Side-chain changes in an antibody Fv designed against the PqqD family peptide modification chaperone of Alphaproteobacteria

Target sequence (residues unprefixed below): MTEFFSFVSKAEKIRCRPEEAGNHLLYNPRTDLLHIVDLRGKQIFDLCDGRAIDDVVREGCALFEGTASTVAAQQVLDFLCALKRRDLVVMR

Starting Fv (heavy chain H: and light chain L:, each numbered sequentially): VH: QVQLQESGPGLVKPSQTLSLTCTVSGYSKSGVIDWNWIRQHPGKGLEWIGYIDFDGNTYYNPSLKSRVTISRDTSKNQFSLKLSSVTAADTAVYYCARNYYRNLYWGQGTLVTVSS VL: DVVMTQSPLSLPVTLGQPASISCRSSQSLIDYFGINSLEWFQQRPGQSPRLLIYGASDRISGVPDRFSGSGSGTDFTLKISRVEAEDVGVYYCYQRLNSIFTFGQGTKLEIK

This is the structural model for those sequences.
């Protein structure tokens, strides 16, 4: 992974369906895999509209009440990386 | 591509302040970056010293917290470590490391000896 | 503080033999999103450390597939399926779950 990624957007054709307790199912037709994210994860995924990764991280940190911003930022970045690995987002 | 270079005195007298600067080159983007200092005592393992984050918040190893200051100068692409009241126990190789995403890019390290 | 404990601290191995390094944390390293905030670093003699594995099991691009990481929560393992001469060095586990980050003591891998 390079340090030069600046922007993140949802990958094409990802399907999303709401579930109980704010959970959401994300389906990737290219991998034929289903992924469950909670409300916070869905909110971060929705921020991935081509905006700067820095903005996604800052806005994602606001979703973590009572957590130090450095820790929250690390978890948002780790989550974005997990989404990228699953081909749910693209980074450029 | 990204390169980090530690600079500062290699010899510091006891009770003085150890001061190191890390210069970052090949850096082309602003972003969420953690600026770390890590040290390695002779023949021993790695010890995390602390970092300054993208908002300017600092977090330090509790064993060093009272003596450590990490700061940054984004206009010069530099960040620095100050460790006060040093003793021989602070003799180590000091590394700067920049984290962007999970890539922790390490400098080459610089030996600092604390000796009378 | 999260304490990271590695074993063994010294690991002599014959070329081509497998190697296994254990890391145990004093508390779970699973973050909010279910990801282990556990990394493995390699430090070759005379060099700066380099990242091998993140998220407990994910290889960094360019790291040979003979390296694998496993485990979750508090117990983690780094395995080298067939040790090569270039694998000599010290291996560290490293946690980044909380605002205070910690390394294990290191495991020195040597060829017999």
């Amino acid at each position: 992974m390079t340090e030069f990624f600046s922007f993140v957007s949802k990958a094409e054709k990802i399907r999303c369906r709401p579930e109980e307790a704010g959970n959401h199912l994300l389906y990737n037709p290219r991998t034929d895999l289903l992924h469950i994210v909670d409300l916070r994860g869905k909110q971060i995924f929705d921020l991935c509209d081509g905006r700067a990764i820095d903005d996604v991280v800052r806005e994602g940190c606001a979703l973590f009440e009572g957590t130090a911003s450095t820790v929250a930022a690390q978890q948002v970045l780790d989550f974005l990386c997990a989404l990228k690995r699953r081909d749910l987002v693209v980074m450029r | 591509q990204v390169q980090l270079q530690e600079s500062g005195p290699g010899l510091v007298k006891p009770s003085q302040t150890l001061s190191l600067t890390c210069t970052v080159s090949g850096y082309s983007k602003s972003g969420v970056i953690d600026w770390n200092w890590i040290r390695q005592h002779p023949g021993k393992g790695l010890e995390w010293i602390g970092y300054i984050d993208f908002d300017g918040n600092t977090y330090y190893n509790p064993s060093l917290k009272s003596r450590v200051t990490i700061s940054r100068d984004t206009s010069k692409n530099q960040f620095s470590l100050k460790l006060s009241s040093v003793t021989a126990a602070d003799t180590a190789v000091y590394y700067c490391a920049r984290n962007y995403y999970r890539n922790l890019y390490w400098g080459q390290g610089t030996l600092v000896t604390v000796s009378s | 503080d999260v304490v990271m404990t590695q074993s063994p601290l010294s690991l002599p191995v014959t070329l081509g033999q497998p190697a296994s390094i254990s890391c145990r944390s004093s508390q779970s390293l699973i973050d909010y999103f279910g990801i282990n905030s556990l990394e493995w670093f390699q430090q070759r003699p005379g060099q700066s450390p380099r990242l091998l594995i993140y998220g407990a099991s994910d290889r960094i691009s360019g790291v040979p597939d003979r390296f694998s990481g496993s485990g979750s929560g508090t117990d983690f393992t780094l395995k080298i399926s067939r040790v090569e001469a270039e694998d000599v060095g010290v291996y560290y586990c490293y946690q980044r779950l909380n605002s205070i980050f910690t390394f294990g003591q290191g495991t020195k891998l040597e060829i017999k």

All structures and binding changes described here were computational predictions, not experimental observations.

Step 1. In this binder, H:p.Val32Leu + H:p.Tyr101Trp was predicted to boost binding, and both changes were kept. In CDR-H1, H:Val32 had only grazed Val57, whereas the longer leucine packed against Asp54, Val57 and Arg58. In CDR-H3, H:Tyr101 had rested on Leu77, and tryptophan also reached Thr2, Ile53 and Cys81. Both larger side chains plausibly buried more surface, although their contributions were not separated.

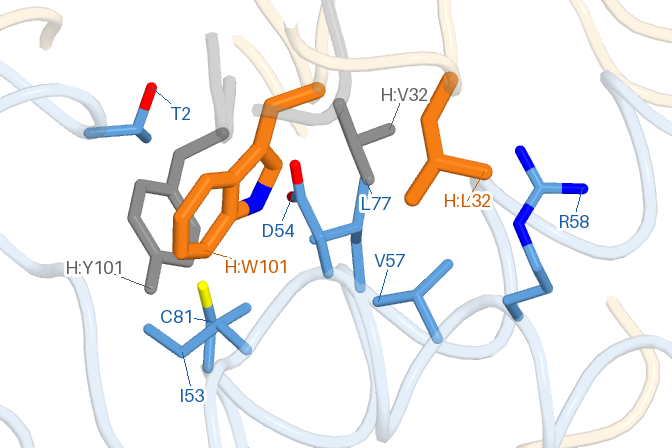
H:p.Val32Leu + H:p.Tyr101Trp near Asp54, Val57, Arg58, Leu77 and Cys81, with old side chains gray, new ones orange and target residues blue. These views use one predicted model apiece and draw its polar contacts as dashes; the description keeps to bonds found in a majority of the models.

Step 2. H:p.Phe54Leu greatly weakened predicted binding and was discarded. The CDR-H2 phenylalanine had lain against Ser69 and Ala73, but leucine made no lasting contact, and the H:Gly31 backbone lost its hydrogen bond to Arg58. A flat ring probably covered these small residues better than a shorter, branched side chain.

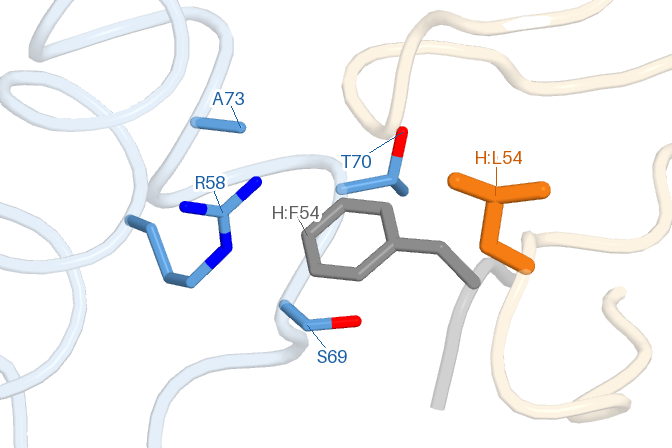
H:p.Phe54Leu beside Ser69 and Ala73.

Step 3. With H:p.Leu32Glu + L:p.Phe33Ile, the modelled complex seemed far more loosely bound, and neither change was kept. Glutamate lost the leucine's packing, perhaps repelled by Asp54. In CDR-L1, L:Phe33 had contacted Ile44, Phe64, Gln75 and Phe79, a largely hydrophobic patch, whereas isoleucine reached only Asp78 and Phe79. Either loss could have been responsible.

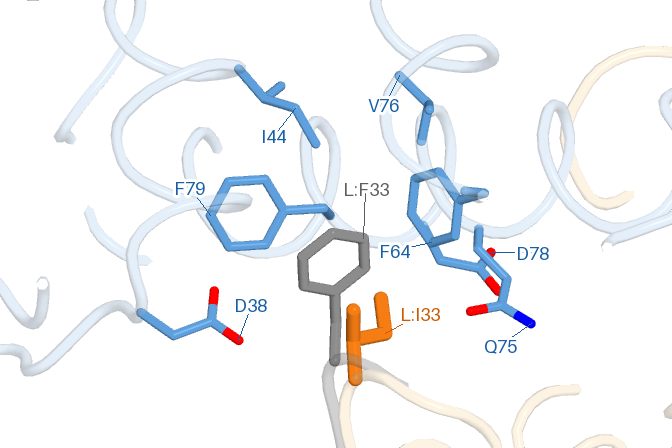
L:p.Phe33Ile among Ile44, Phe64, Gln75, Asp78 and Phe79.

Step 4. Carrying H:p.Tyr51Trp + H:p.Phe54Tyr + H:p.Tyr59Thr, the Fv was predicted to be a much weaker binder than the best design so far, which was retained. The original CDR-H2 rings had covered Thr70, Ser69 with Ala73, and Ala68, respectively. The variant could not be placed reliably, so its contacts offered no explanation.

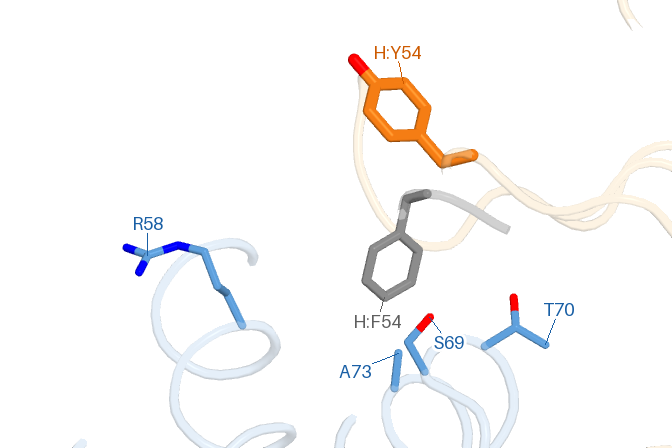
H:p.Phe54Tyr near Ser69, Thr70 and Ala73.

Step 5. The prediction was that H:p.Phe54Tyr alone weakened binding, though less severely, and it was dropped. Tyrosine failed to hold Ser69 and Ala73, and H:Leu32 exchanged its contact with Asp54 for one with Ala73. Since leucine had also fared worse, the site appeared to suit a ring without an added polar hydroxyl.

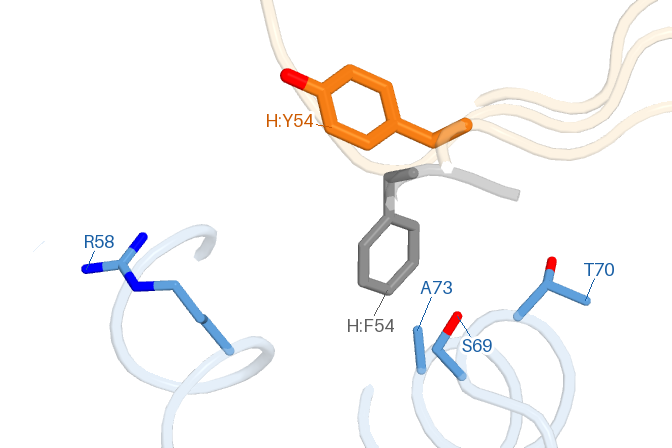
H:p.Phe54Tyr with Arg58, Ser69, Thr70 and Ala73.

Step 6. Once the binder took on L:p.Arg96Asn, its predicted engagement with the target was enhanced, and the change was carried forward. The CDR-L3 arginine had packed against and hydrogen-bonded to Gln74, while asparagine bonded to it through the backbone. Elsewhere, H:Arg98 gained a salt bridge to Glu3, H:Tyr100 bonded to Thr2, and H:Gly31 switched from Arg58 to Asp54. The smaller residue may have let the heavy chain settle more favorably.

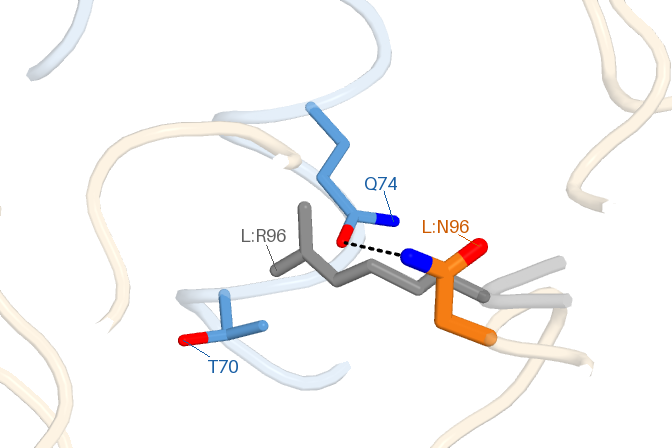
L:p.Arg96Asn beside Thr70 and Gln74.

Step 7. In this binder, H:p.Tyr100Gly sharply reduced predicted binding and was rejected. The CDR-H3 tyrosine had hydrogen-bonded to Thr2 and packed against Thr2, Glu3 and Leu77. No dependable pose emerged for the variant, but glycine could supply neither ring nor hydroxyl and may have loosened the loop.

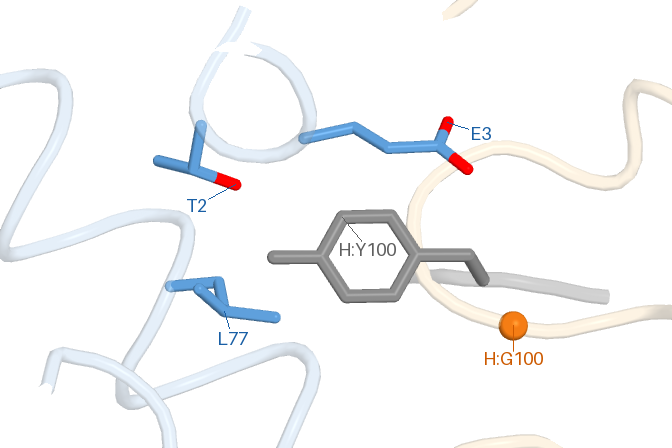
H:p.Tyr100Gly laid onto the earlier design's pose, near Thr2, Glu3 and Leu77.

Step 8. H:p.Tyr100Asn greatly weakened computed binding, so tyrosine stayed. The binding mode was again uncertain. Asparagine can form hydrogen bonds, which suggested that polarity alone could not replace the tyrosine's reach and its packing on Leu77.

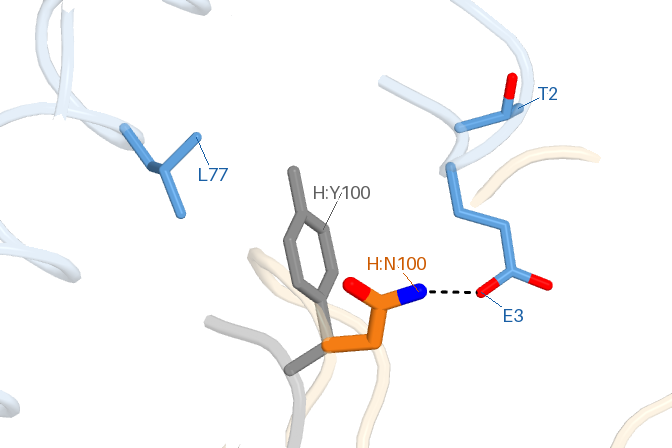
H:p.Tyr100Asn near Thr2, Glu3 and Leu77.

Step 9. With H:p.Lys29Ser + L:p.Asn96Ser + L:p.Leu97Tyr, the modelled complex seemed more tightly bound, and all three changes were adopted. In CDR-H1, H:Lys29 had merely brushed Glu3, Phe4, Ser6 and Asp54, whereas serine hydrogen-bonded to the Glu3 backbone. L:Ser96 preserved the backbone bond to Gln74, L:Tyr97 skimmed Val71 as leucine had, and L:Ile60 gained packing on Met1. The new hydrogen bond was a plausible contributor, but no change was tested alone.

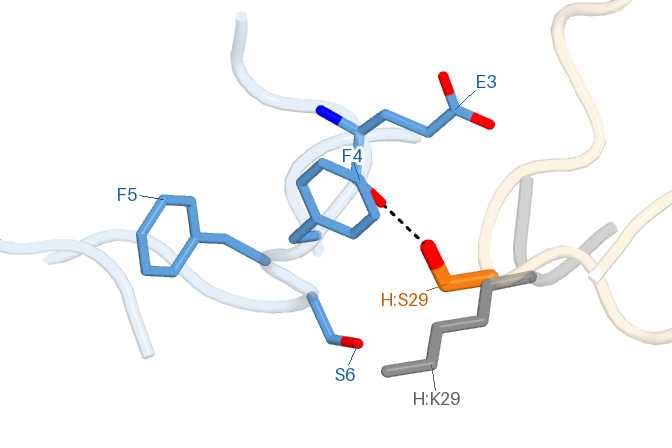
H:p.Lys29Ser beside Glu3, Phe4, Phe5 and Ser6.

Step 10. Carrying H:p.Asp55Tyr, the Fv was expected to bind far more weakly than the best design so far, and the change was abandoned. The CDR-H2 aspartate had hydrogen-bonded to Ser69. The variant's placement was unreliable, but a bulky ring probably could not reproduce that short polar contact.

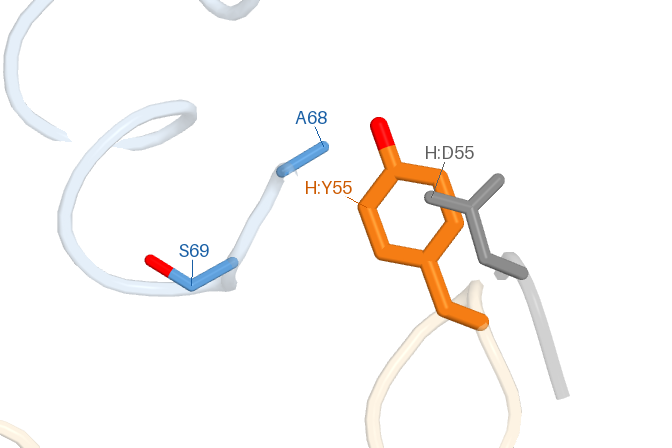
H:p.Asp55Tyr beside Ala68 and Ser69.

Step 11. The prediction was that H:p.Asp55Val + H:p.Asn57Thr + L:p.Ser37Leu weakened binding markedly, and none was kept. H:Asn57 and L:Ser37 had been only marginally in contact with Ser69 and Gln74, respectively. Valine could not accept the hydrogen bond from Ser69, although without a credible pose the cause remained open.

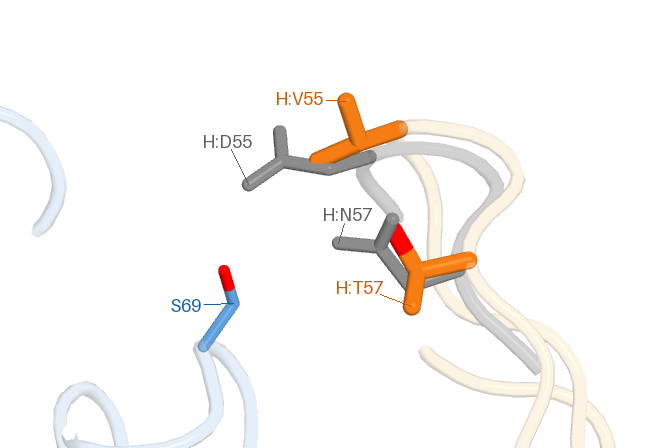
H:p.Asp55Val + H:p.Asn57Thr laid onto the earlier design's pose, near Ser69.

Step 12. When the binder took on H:p.Asp55Phe + L:p.Ser99Asp, its predicted engagement was severely impaired, and both changes were dropped. No clear pose resulted. L:Ser99 had sat at the edge of Ala68 and Val71, which offered no partner for a charge. Every replacement of H:Asp55 had fared badly, consistent with a need for its bond to Ser69, though only tyrosine was tested alone.

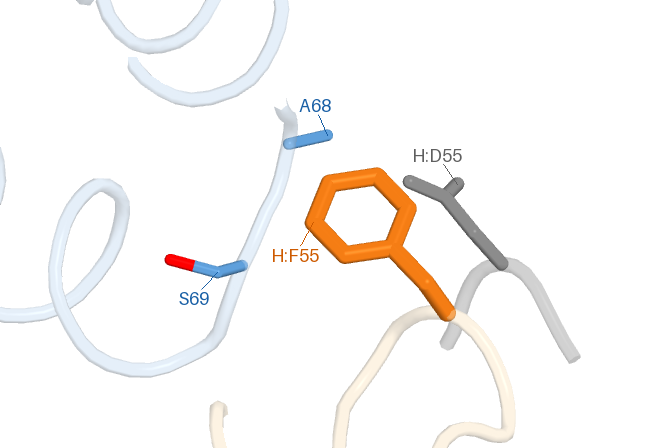
H:p.Asp55Phe beside Ala68 and Ser69.

Step 13. In this binder, H:p.Asn99Trp + L:p.Tyr32Val + L:p.Phe101Trp strongly reduced predicted binding and was set aside. L:Tyr32 had hydrogen-bonded to Asp38, packed against Asp38, Arg40 and Phe64, and bonded to Gln75 through its backbone. Valine lacked that ring and hydroxyl, while the tryptophans added bulk at positions that had only grazed Thr70. The uncertain pose left these possible causes unresolved.

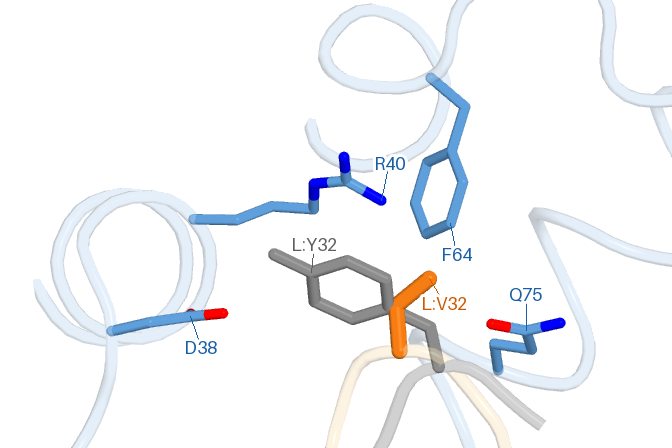
L:p.Tyr32Val among Asp38, Arg40, Phe64 and Gln75.

Step 14. L:p.Asp58Pro + L:p.Ser99Leu greatly weakened modelled binding and was not retained. Proline removed the CDR-L2 carboxylate that had paired with Arg85 and may have distorted the loop, while leucine enlarged a peripheral residue near Ala68 and Val71. No trustworthy pose was obtained, and neither change could be singled out.

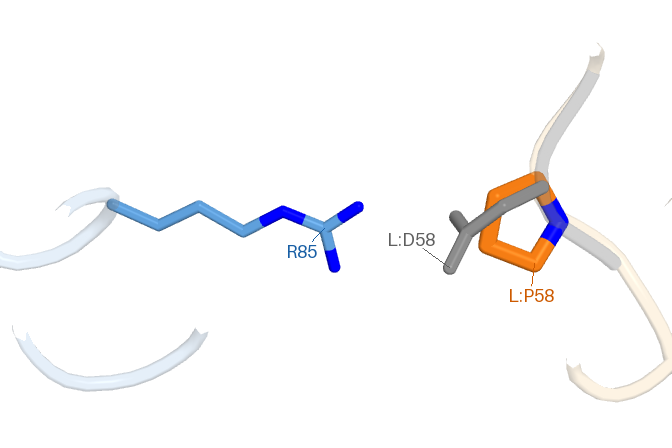
L:p.Asp58Pro laid onto the earlier design's pose, near Arg85.

Step 15. With L:p.Tyr54Phe + L:p.Asp58Asn, the predicted complex seemed much more loosely bound, and both changes were discarded. The framework residue L:Tyr54 had packed on Met1 and hydrogen-bonded to Arg85. The changes roughly preserved shape but removed that hydroxyl and the charge of L:Asp58. This pointed to the polar contacts with Arg85, although the variant's own pose was unresolved.

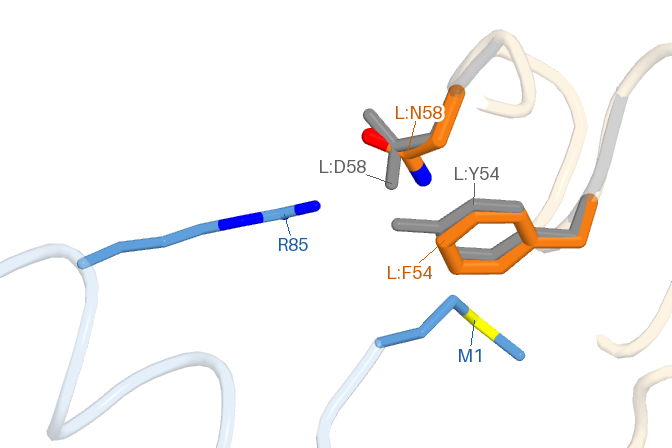
L:p.Tyr54Phe + L:p.Asp58Asn laid onto the earlier design's pose, near Met1 and Arg85.

Step 16. Carrying the reversion H:p.Leu32Val, the Fv was predicted to be a far weaker binder than the best design so far, so leucine remained. Valine gave up the packing on Asp54 and Val57 and only grazed Arg58. Hydrogen bonds from H:Ser29, H:Ser30 and H:Tyr100 also disappeared, despite new packing by H:Ile33 and H:Phe54. This isolated change suggested that leucine's extra reach helped seat the surrounding loops.

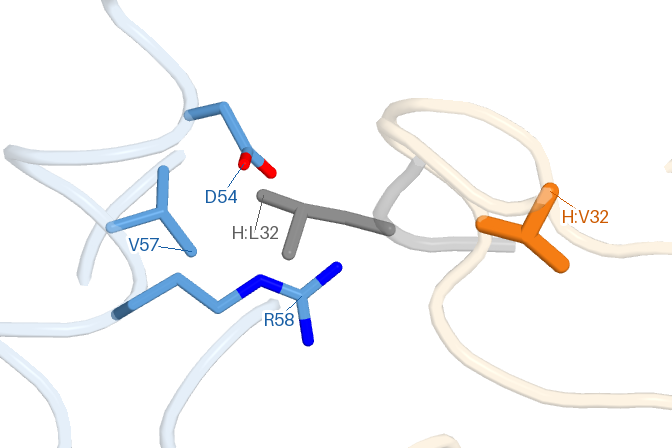
H:p.Leu32Val beside Asp54, Val57 and Arg58.

Step 17. The prediction was that L:p.Asp31Gly strengthened binding, and it was kept. The CDR-L1 aspartate had packed on Gln75 but lay close to the like-charged Asp78. Glycine scarcely touched Gln75, yet L:Tyr32 gained packing there and L:Phe33 reached Arg40. Relief of charge repulsion probably outweighed the lost contacts, which included a bond from H:Trp101 to the Gln74 backbone.

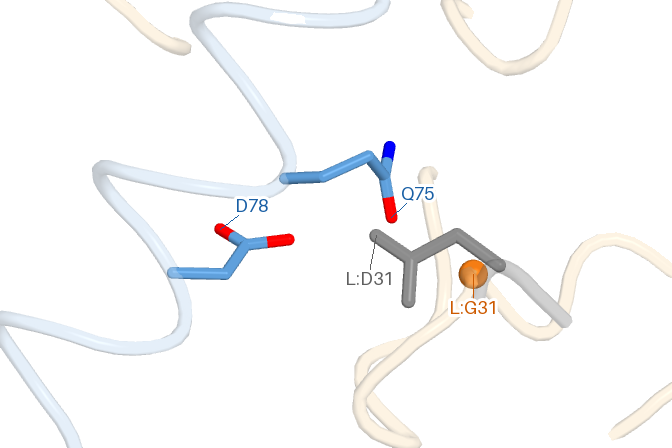
L:p.Asp31Gly beside Gln75 and Asp78.

The best design overall came from step 17. It had a confidently modelled interface and was predicted to bind far better than the starting Fv, carrying H:p.Lys29Ser + H:p.Val32Leu + H:p.Tyr101Trp + L:p.Asp31Gly + L:p.Arg96Ser + L:p.Leu97Tyr.

Final sequence: VH: QVQLQESGPGLVKPSQTLSLTCTVSGYSSSGLIDWNWIRQHPGKGLEWIGYIDFDGNTYYNPSLKSRVTISRDTSKNQFSLKLSSVTAADTAVYYCARNYWRNLYWGQGTLVTVSS VL: DVVMTQSPLSLPVTLGQPASISCRSSQSLIGYFGINSLEWFQQRPGQSPRLLIYGASDRISGVPDRFSGSGSGTDFTLKISRVEAEDVGVYYCYQSYNSIFTFGQGTKLEIK

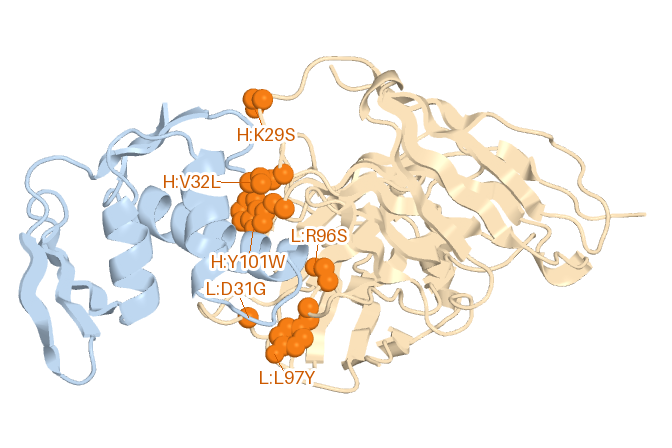
The final complex, with the target pale blue, the binder pale orange and side chains that differ from the start as orange spheres.

Taken together, the predictions favored closely fitted hydrophobic and aromatic side chains: H:Leu32 on Asp54, Val57 and Arg58, H:Phe54 on Ser69 and Ala73, and H:Tyr100 between Thr2, Glu3 and Leu77. With support only from combined changes, they also favored H:Trp101 over Leu77 and Cys81, L:Tyr32 at Asp38, and L:Phe33 against Ile44, Phe64 and Phe79.

Around these, the preferred polar partners were H:Asp55 for Ser69, L:Asp58 for Arg85, and small residues at H:29 and L:96 for the Glu3 backbone and Gln74. The acidic Glu3 and Asp78 were paired with H:Arg98 and H:Arg102, which were never varied. The predictions argued against shortening the main packing residues, adding a hydroxyl at H:54, putting hydrophobic bulk at H:55, stripping Arg85 of its polar partners, or leaving a negative charge beside Asp78.